Scientist: A lone arginine stands among acidic and leucine side chains on a helical patch of YgiN, a quinol monooxygenase from Bosea sp. AK1. That patch is the site for our nanobody.

The target sequence is MPASLAERRYVVLVLFTVDPDQAEEFNELMTRSVDLVRSGPGNHCYDFNRDPADPNRFMLYEIFDDEAAWEVHHARPEIAELLRLIKPMQIGKPQRSVWSAPAAL

The starting nanobody is QVQLVESGGGLVQAGDSLRLSCAASGRDVLILTVGWFRQAPGKERERVASIKVFSGKTDYADSVKGRFTISRDNAKRTLYLQMNTLKPEDTAVYYCAATDILGNTYWGQGTQVTVSS

Structure prediction before any mutation:
């Protein structure tokens, strides 16, 4: 079997800390964007989550076919504009990490 | 695509109230601003009232401040315009509008409001 048949999914985890005065707007904007992302090609998971212990902290869990699919998603004009809109709502830079996962059926 | 359908227009007397509704469907785009516009015969279409979807901030044309109120029901995906103390100069076709994150504006077909003296 070719080595590429054990293909793995591209996983991105993002942790956000948001200005308390902006947290509800951030939550609304990101929550509404979920369906836009999930409708895109190559997305398997796009879960936007809020920390129950700290309402100003959020977690985004994303799964794509591969890095190329994530790059296509990230290049969408709607996504680029969304990222521009949410940037000033955040305290510091978001913590982003990339992971590898087995393909799930 | 966003589709917008207005309702609630009609013929009323000066001083009366009227409530317009706008039902939205389609969820493939991220809408930033929703609002009401109006166009009287021979005039340019003008903004009446708007809401920034994510902040809730409203804005009104000076000619309607204190008389008109814009509101939303997110659960019903419906935009409203409560028009109180109507004047003959409020006579126009009223349009519901939505502007997406890329700057595209979607329009309803309009509903006629006629205010007789």
């Amino acid at each position: 079997m070719p080595a590429s048949l054990a293909e793995r999914r591209y996983v991105v985890l993002v942790l956000f800390t948001v200005d308390p005065d902006q947290a509800e707007e951030f939550n609304e904007l990101m929550t509404r964007s979920v369906d836009l992302v999930r409708s895109g090609p190559g997305n398997h998971c796009y879960d936007f989550n809020r920390d129950p212990a700290d309402p100003n902290r959020f977690m985004l869990y994303e799964i794509f076919d591969d890095e190329a699919a994530w790059e296509v998603h990230h290049a969408r004009p709607e996504i680029a504009e969304l990222l521009r809109l949410i940037k000033p709502m955040q305290i510091g830079k978001p913590q982003r990490s990339v992971w590898s996962a087995p393909a799930a059926l | 695509q966003v589709q917008l359908v207005e309702s609630g227009g009609g013929l009323v007397q000066a001083g009366d109230s009227l409530r317009l509704s706008c039902a939205a469907s389609g969820r493939d785009v991220l809408i930033l601003t929703v609002g009401w516009f109006r166009q009287a015969p021979g005039k340019e279409r003008e903004r009446v009232a708007s809401i920034k979807v994510f902040s809730g901030k409203t804005d009104y044309a000076d000619s309607v401040k204190g008389r008109f109120t814009i509101s939303r029901d997110n659960a019903k995906r419906t935009l409203y315009l409560q028009m109180n103390t109507l004047k003959p100069e409020d006579t126009a076709v009223y349009y519901c509008a939505a502007t997406d994150i890329l700057g595209n504006t979607y329009w309803g077909q309009g509903t006629q409001v006629t205010v007789s003296s």

How does it sit on the target?

Colleague: The structures here are predictions, and every statement about binding is inferred from them, with nothing measured. Numbering is sequential along each chain, with no antibody scheme. In the nanobody's CDR1, L30 rests against that arginine, target R32, and L32 against target L85. F54 in CDR2 covers target E25, E28, L29 and R32. In CDR3, I101 lies against target E78, E81, L82 and L85, and L102 against target P77 and E78.

Scientist: What does the mutation F54A in CDR2 do?

Colleague: It gives a predicted gain and becomes the running best. Alanine keeps the contacts with target E28 and L29 and gives up E25 and R32, while its neighbor, binder V53, now meets R32. The ring may be more bulk than this largely charged surface suits, with a methyl group letting the loop settle better.

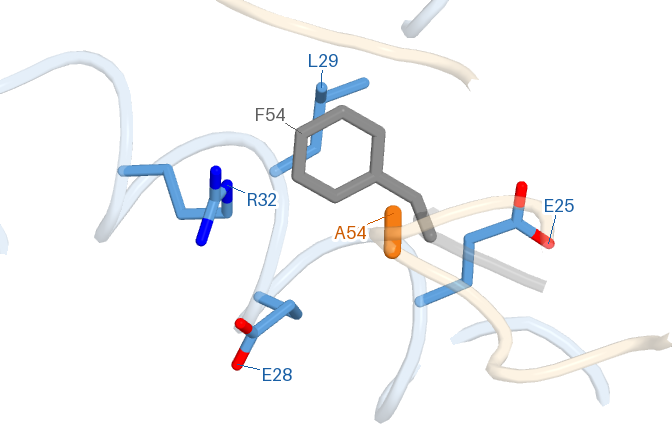
F54A beside target E25, E28, L29 and R32, with the old side chain gray, the new one orange and target residues blue. The close-ups each come from a single predicted structure, whose polar contacts are dashed; the text goes by what most predictions agree on, which may be fewer bonds.

Scientist: With A54 in place, what about I101Y in CDR3?

Colleague: That is a large predicted loss. Isoleucine sits against target L82 and L85 and the flanking E78 and E81, whereas the tyrosine variant has no reliable docked arrangement. A long, rigid ring plausibly fits poorly where a compact aliphatic group meets the leucines.

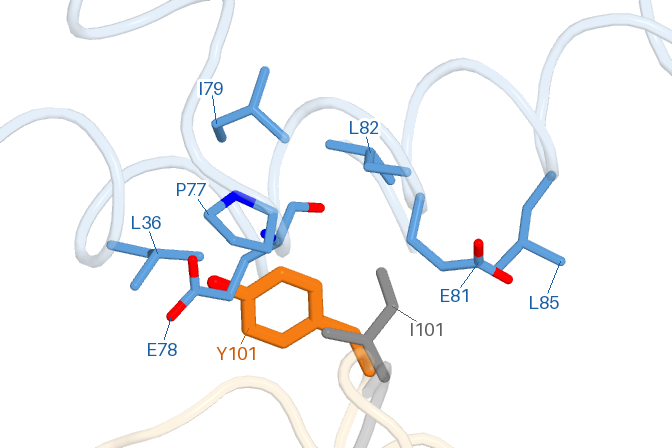
I101Y laid onto the earlier design's pose, with target L36, P77, E78, I79, E81, L82 and L85.

Scientist: And a small polar residue there, I101N?

Colleague: The calculation strongly disfavors it. The model cannot place this variant with confidence, so there are no new contacts to read. Asparagine is close to isoleucine in size, but its amide is probably a poor partner for target L82 and L85.

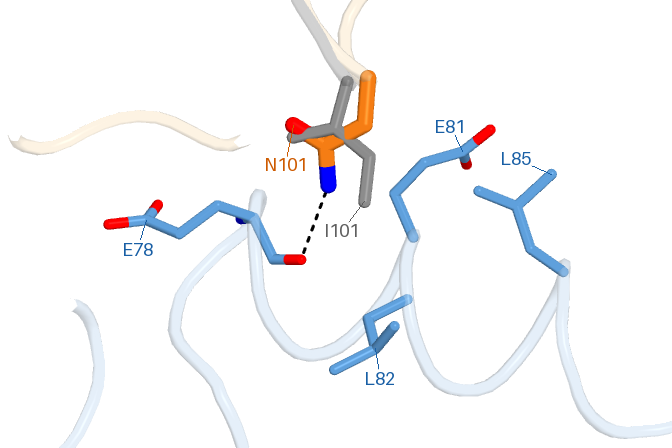
I101N with target E78, E81, L82 and L85.

Scientist: How does I101H fare?

Colleague: It is predicted to diminish binding sharply, and its placement is uncertain. Histidine could in principle hydrogen bond with target E78 or E81, but a flat, polar ring seems not to replace isoleucine's hydrophobic fit. I101 stays.

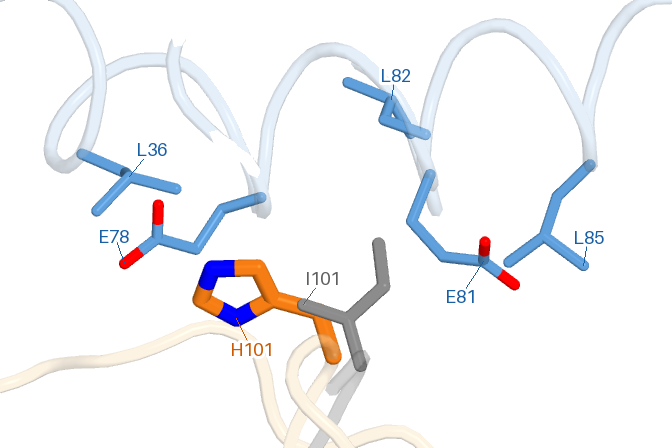
I101H laid onto the earlier design's pose, with target L36, E78, E81, L82 and L85.

Scientist: Over in CDR1, what comes of D28G?

Colleague: It is predicted to boost binding, so the running best now carries G28 and A54. The aspartate only grazes target L36, while glycine makes a backbone hydrogen bond to target D35. Binder R27 also comes against D35, and binder L30 gains target L29 and L36. Removing the side chain likely lets the loop draw closer, and it takes a negative charge away from the vicinity of D35.

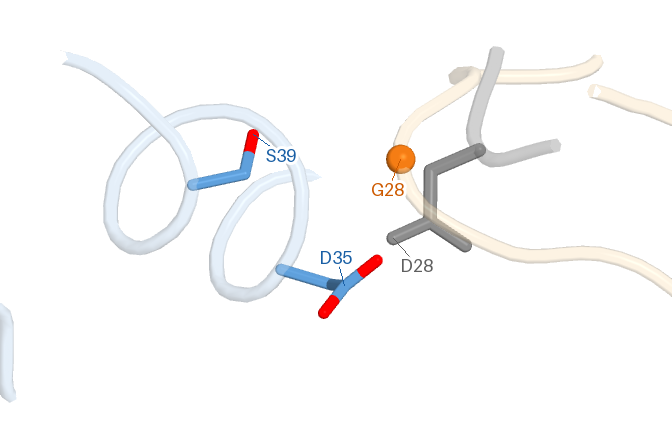
D28G with target D35 and S39.

Scientist: What does G56S do in CDR2?

Colleague: The prediction is essentially unchanged. Neither glycine nor serine has a lasting contact with the target, so the added hydroxyl finds no partner there. Binder A54 loses its contact with target E28, at no evident cost. The running best keeps G56.

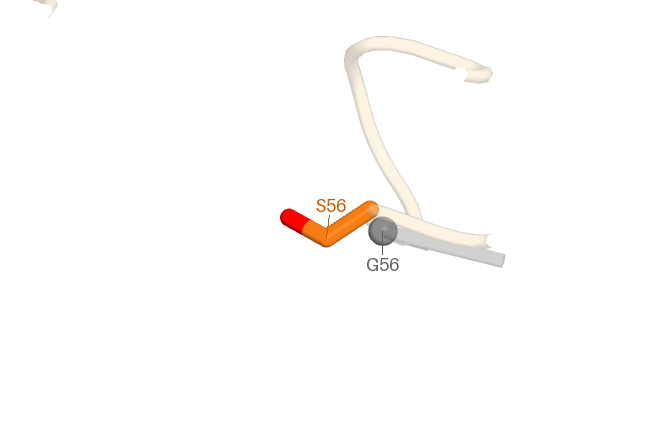
G56S, with no target residue close enough to be drawn.

Scientist: And K52R, in the same loop?

Colleague: That is about neutral in the calculation. Both side chains are positive, and neither engages the target consistently. Binder L30 slips off target L29 without a clear effect on the outcome. K52 is retained.

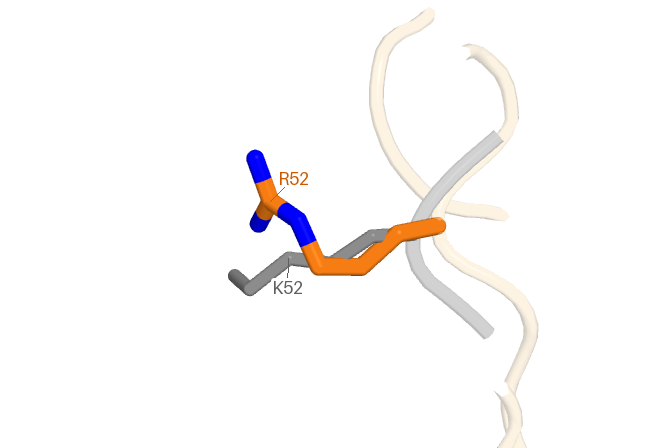
K52R, with no target residue close enough to be drawn.

Scientist: Back in CDR3, what about I101F?

Colleague: A large predicted loss follows, with no trustworthy pose to replace isoleucine's contacts. Phenylalanine is thoroughly nonpolar, so hydrophobicity alone appears insufficient beside target L82 and L85. Size and shape probably matter as well.

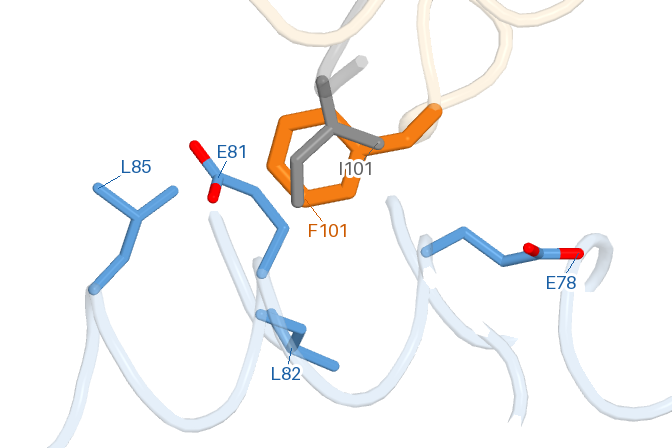
I101F with target E78, E81, L82 and L85.

Scientist: How does the same ring do next door, as L102F?

Colleague: It is heavily disfavored by the calculation. Leucine lies against target P77 and E78, where the proline ring and the glutamate's methylene groups offer a small nonpolar surface. The phenylalanine variant has no dependable pose, so a mismatch in shape is only an inference.

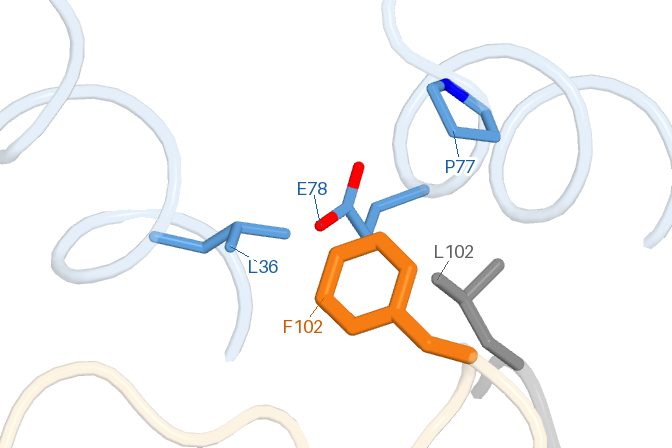
L102F laid onto the earlier design's pose, with target L36, P77 and E78.

Scientist: And L102Y?

Colleague: Predicted binding falls steeply, and the docking is again unresolved. Tyrosine adds a hydroxyl that could bond to a glutamate, but it keeps the aromatic bulk that may be awkward against target P77 and E78.

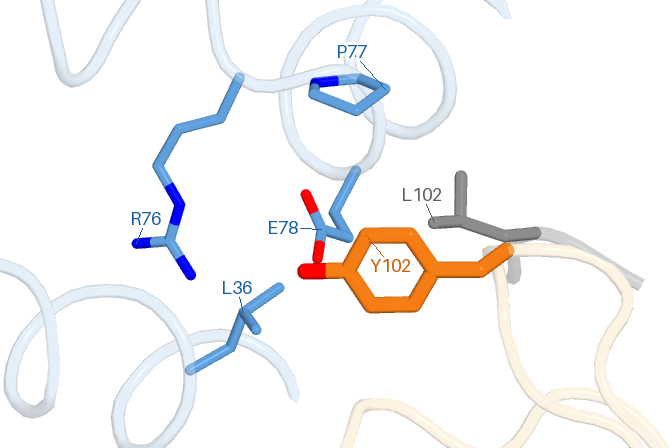
L102Y laid onto the earlier design's pose, with target L36, R76, P77 and E78.

Scientist: What happens with a charge there, L102E?

Colleague: It is predicted to diminish binding greatly. No convincing complex emerges, but the mutation would replace leucine's nonpolar tip with a carboxylate beside target E78. Lost packing and charge repulsion could both contribute. L102 stays.

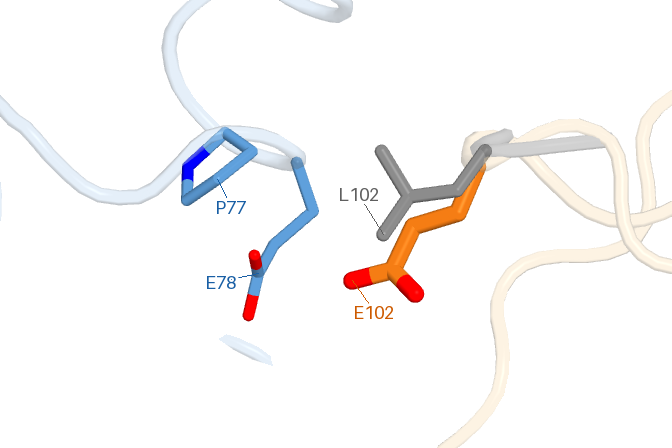
L102E with target P77 and E78.

Scientist: What about D100E, also in CDR3?

Colleague: The calculation favors it, and E100 joins G28 and A54 in the running best. Neither aspartate nor glutamate holds a contact with the target, so the contacts don't explain the gain. The extra methylene might influence how the loop presents I101 and L102, but that is conjecture.

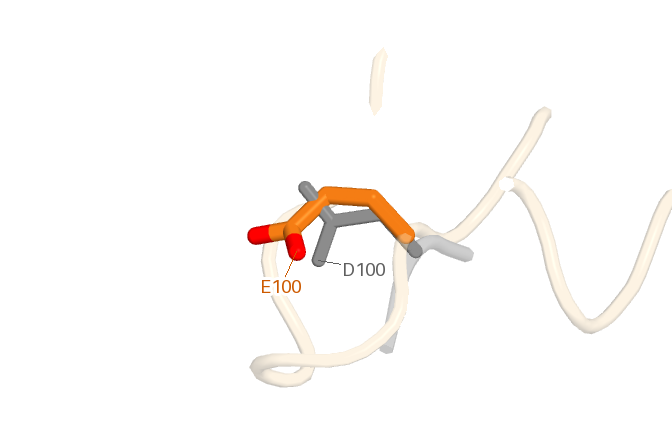
D100E, with no target residue close enough to be drawn.

Scientist: On that background, how does L102I do?

Colleague: It is a predicted loss, though milder than the others at this position. Isoleucine still meets target P77 and E78, but over in CDR2, binder S55 loses its contact with target E25. Moving the branch closer to the backbone may shift how the whole nanobody sits. The running best keeps leucine.

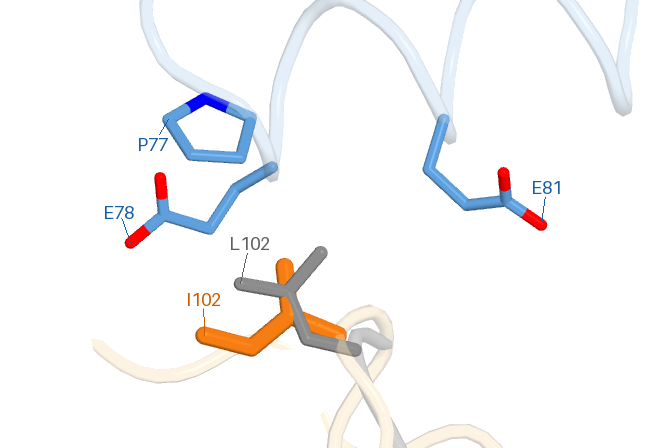
L102I with target P77, E78 and E81.

Scientist: And I101N, now that G28 and E100 are present?

Colleague: The predicted loss is large here too, this time with a pose to inspect. Asparagine hydrogen bonds to the backbone of target E78 and still touches E78 and E81, but it abandons L82 and L85. Binder L102 picks up target E81, while binder L30 loses target L36. The new hydrogen bond apparently cannot make up for the missing hydrophobic contacts, so I101 remains.

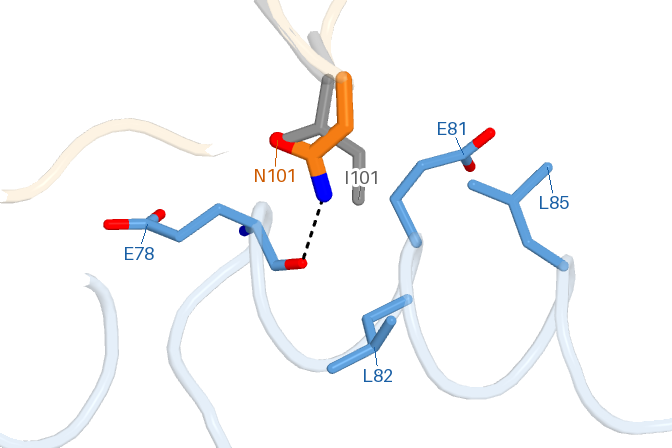
I101N with target E78, E81, L82 and L85.

Scientist: What does L102H give?

Colleague: The calculation disfavors it by a wide margin, and the variant cannot be confidently positioned. Histidine is both polar and ring-shaped, so it presumably cannot reproduce leucine's fit on target P77 and E78.

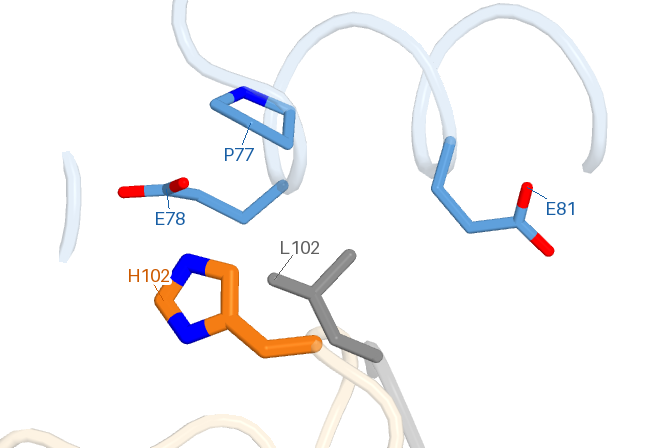
L102H with target P77, E78 and E81.

Scientist: In CDR1, what about G28I?

Colleague: That brings a large predicted loss. Isoleucine makes side-chain contact with target D35 and L36, but glycine's backbone hydrogen bond to D35 disappears. So do the salt bridge from binder R27 to D35 and the contacts of binder L30 with target L29 and L36. As with aspartate, a side chain here seems to hold the loop away from the helix. G28 is kept.

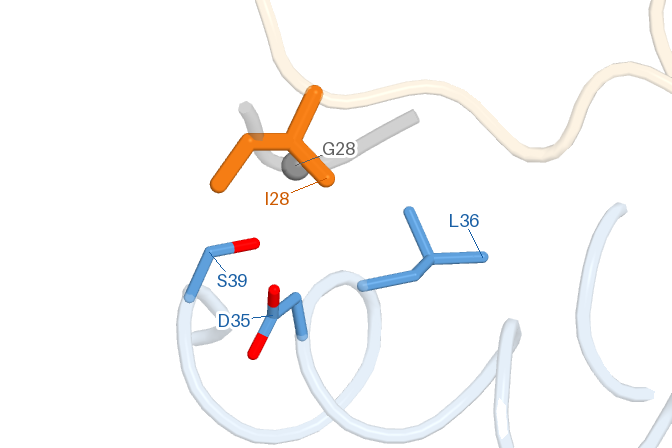
G28I with target D35, L36 and S39.

Scientist: And L30V, in the same loop?

Colleague: It is predicted to diminish binding. Leucine spans target L29, R32, S33 and L36, whereas valine retains only S33 and L36. The backbone hydrogen bond from binder G28 to target D35 goes too. Valine is probably too short to cover this stretch and steady the loop, so L30 stays.

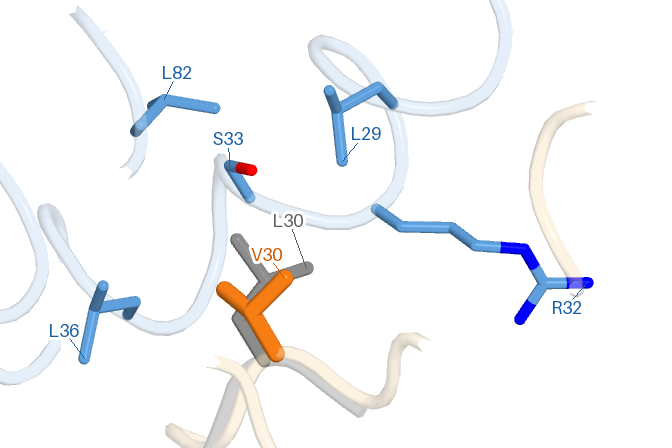
L30V with target L29, R32, S33, L36 and L82.

Scientist: Which design comes out best overall?

Colleague: The one with F54A, D28G and D100E. It shows a large predicted gain over the start, and its interface is modelled with confidence.

Its sequence is QVQLVESGGGLVQAGDSLRLSCAASGRGVLILTVGWFRQAPGKERERVASIKVASGKTDYADSVKGRFTISRDNAKRTLYLQMNTLKPEDTAVYYCAATEILGNTYWGQGTQVTVSS

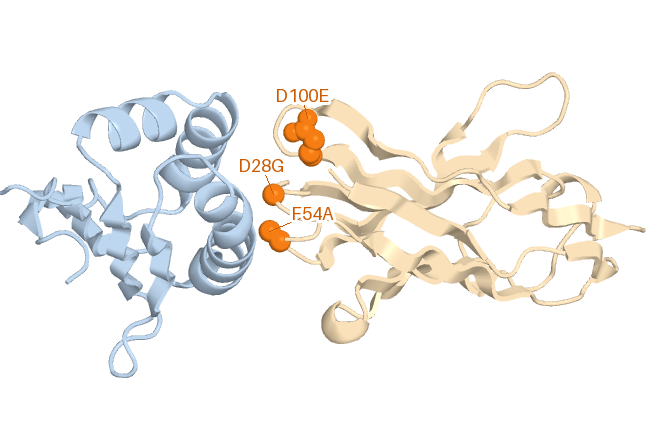
The whole final complex, with the target pale blue, the binder pale orange and the side chains that differ from the start as orange spheres.

Scientist: So what does this target want from a binder?

Colleague: The predictions favor aliphatic side chains of particular shapes at the main contacts: binder I101 against target L82, L85, E78 and E81, binder L102 on target P77 and E78, and binder L30 across target L29, R32, S33 and L36. They also favor small residues nearby. Glycine at binder position 28 goes with a backbone hydrogen bond and an R27 salt bridge to target D35. Alanine is preferred to phenylalanine at binder position 54, with V53 meeting target R32 and S55 meeting target E25.

Target R32 also hydrogen bonds with framework N74 and lies near the like-charged framework R72, though neither position is varied here. Glutamate is favored over aspartate at binder position 100 for unclear reasons, and the mutations at 52 and 56 make little difference. The calculation argues against rings or polar groups at binder positions 101 and 102, aspartate or isoleucine at 28, and even the conservative mutations L102I and L30V.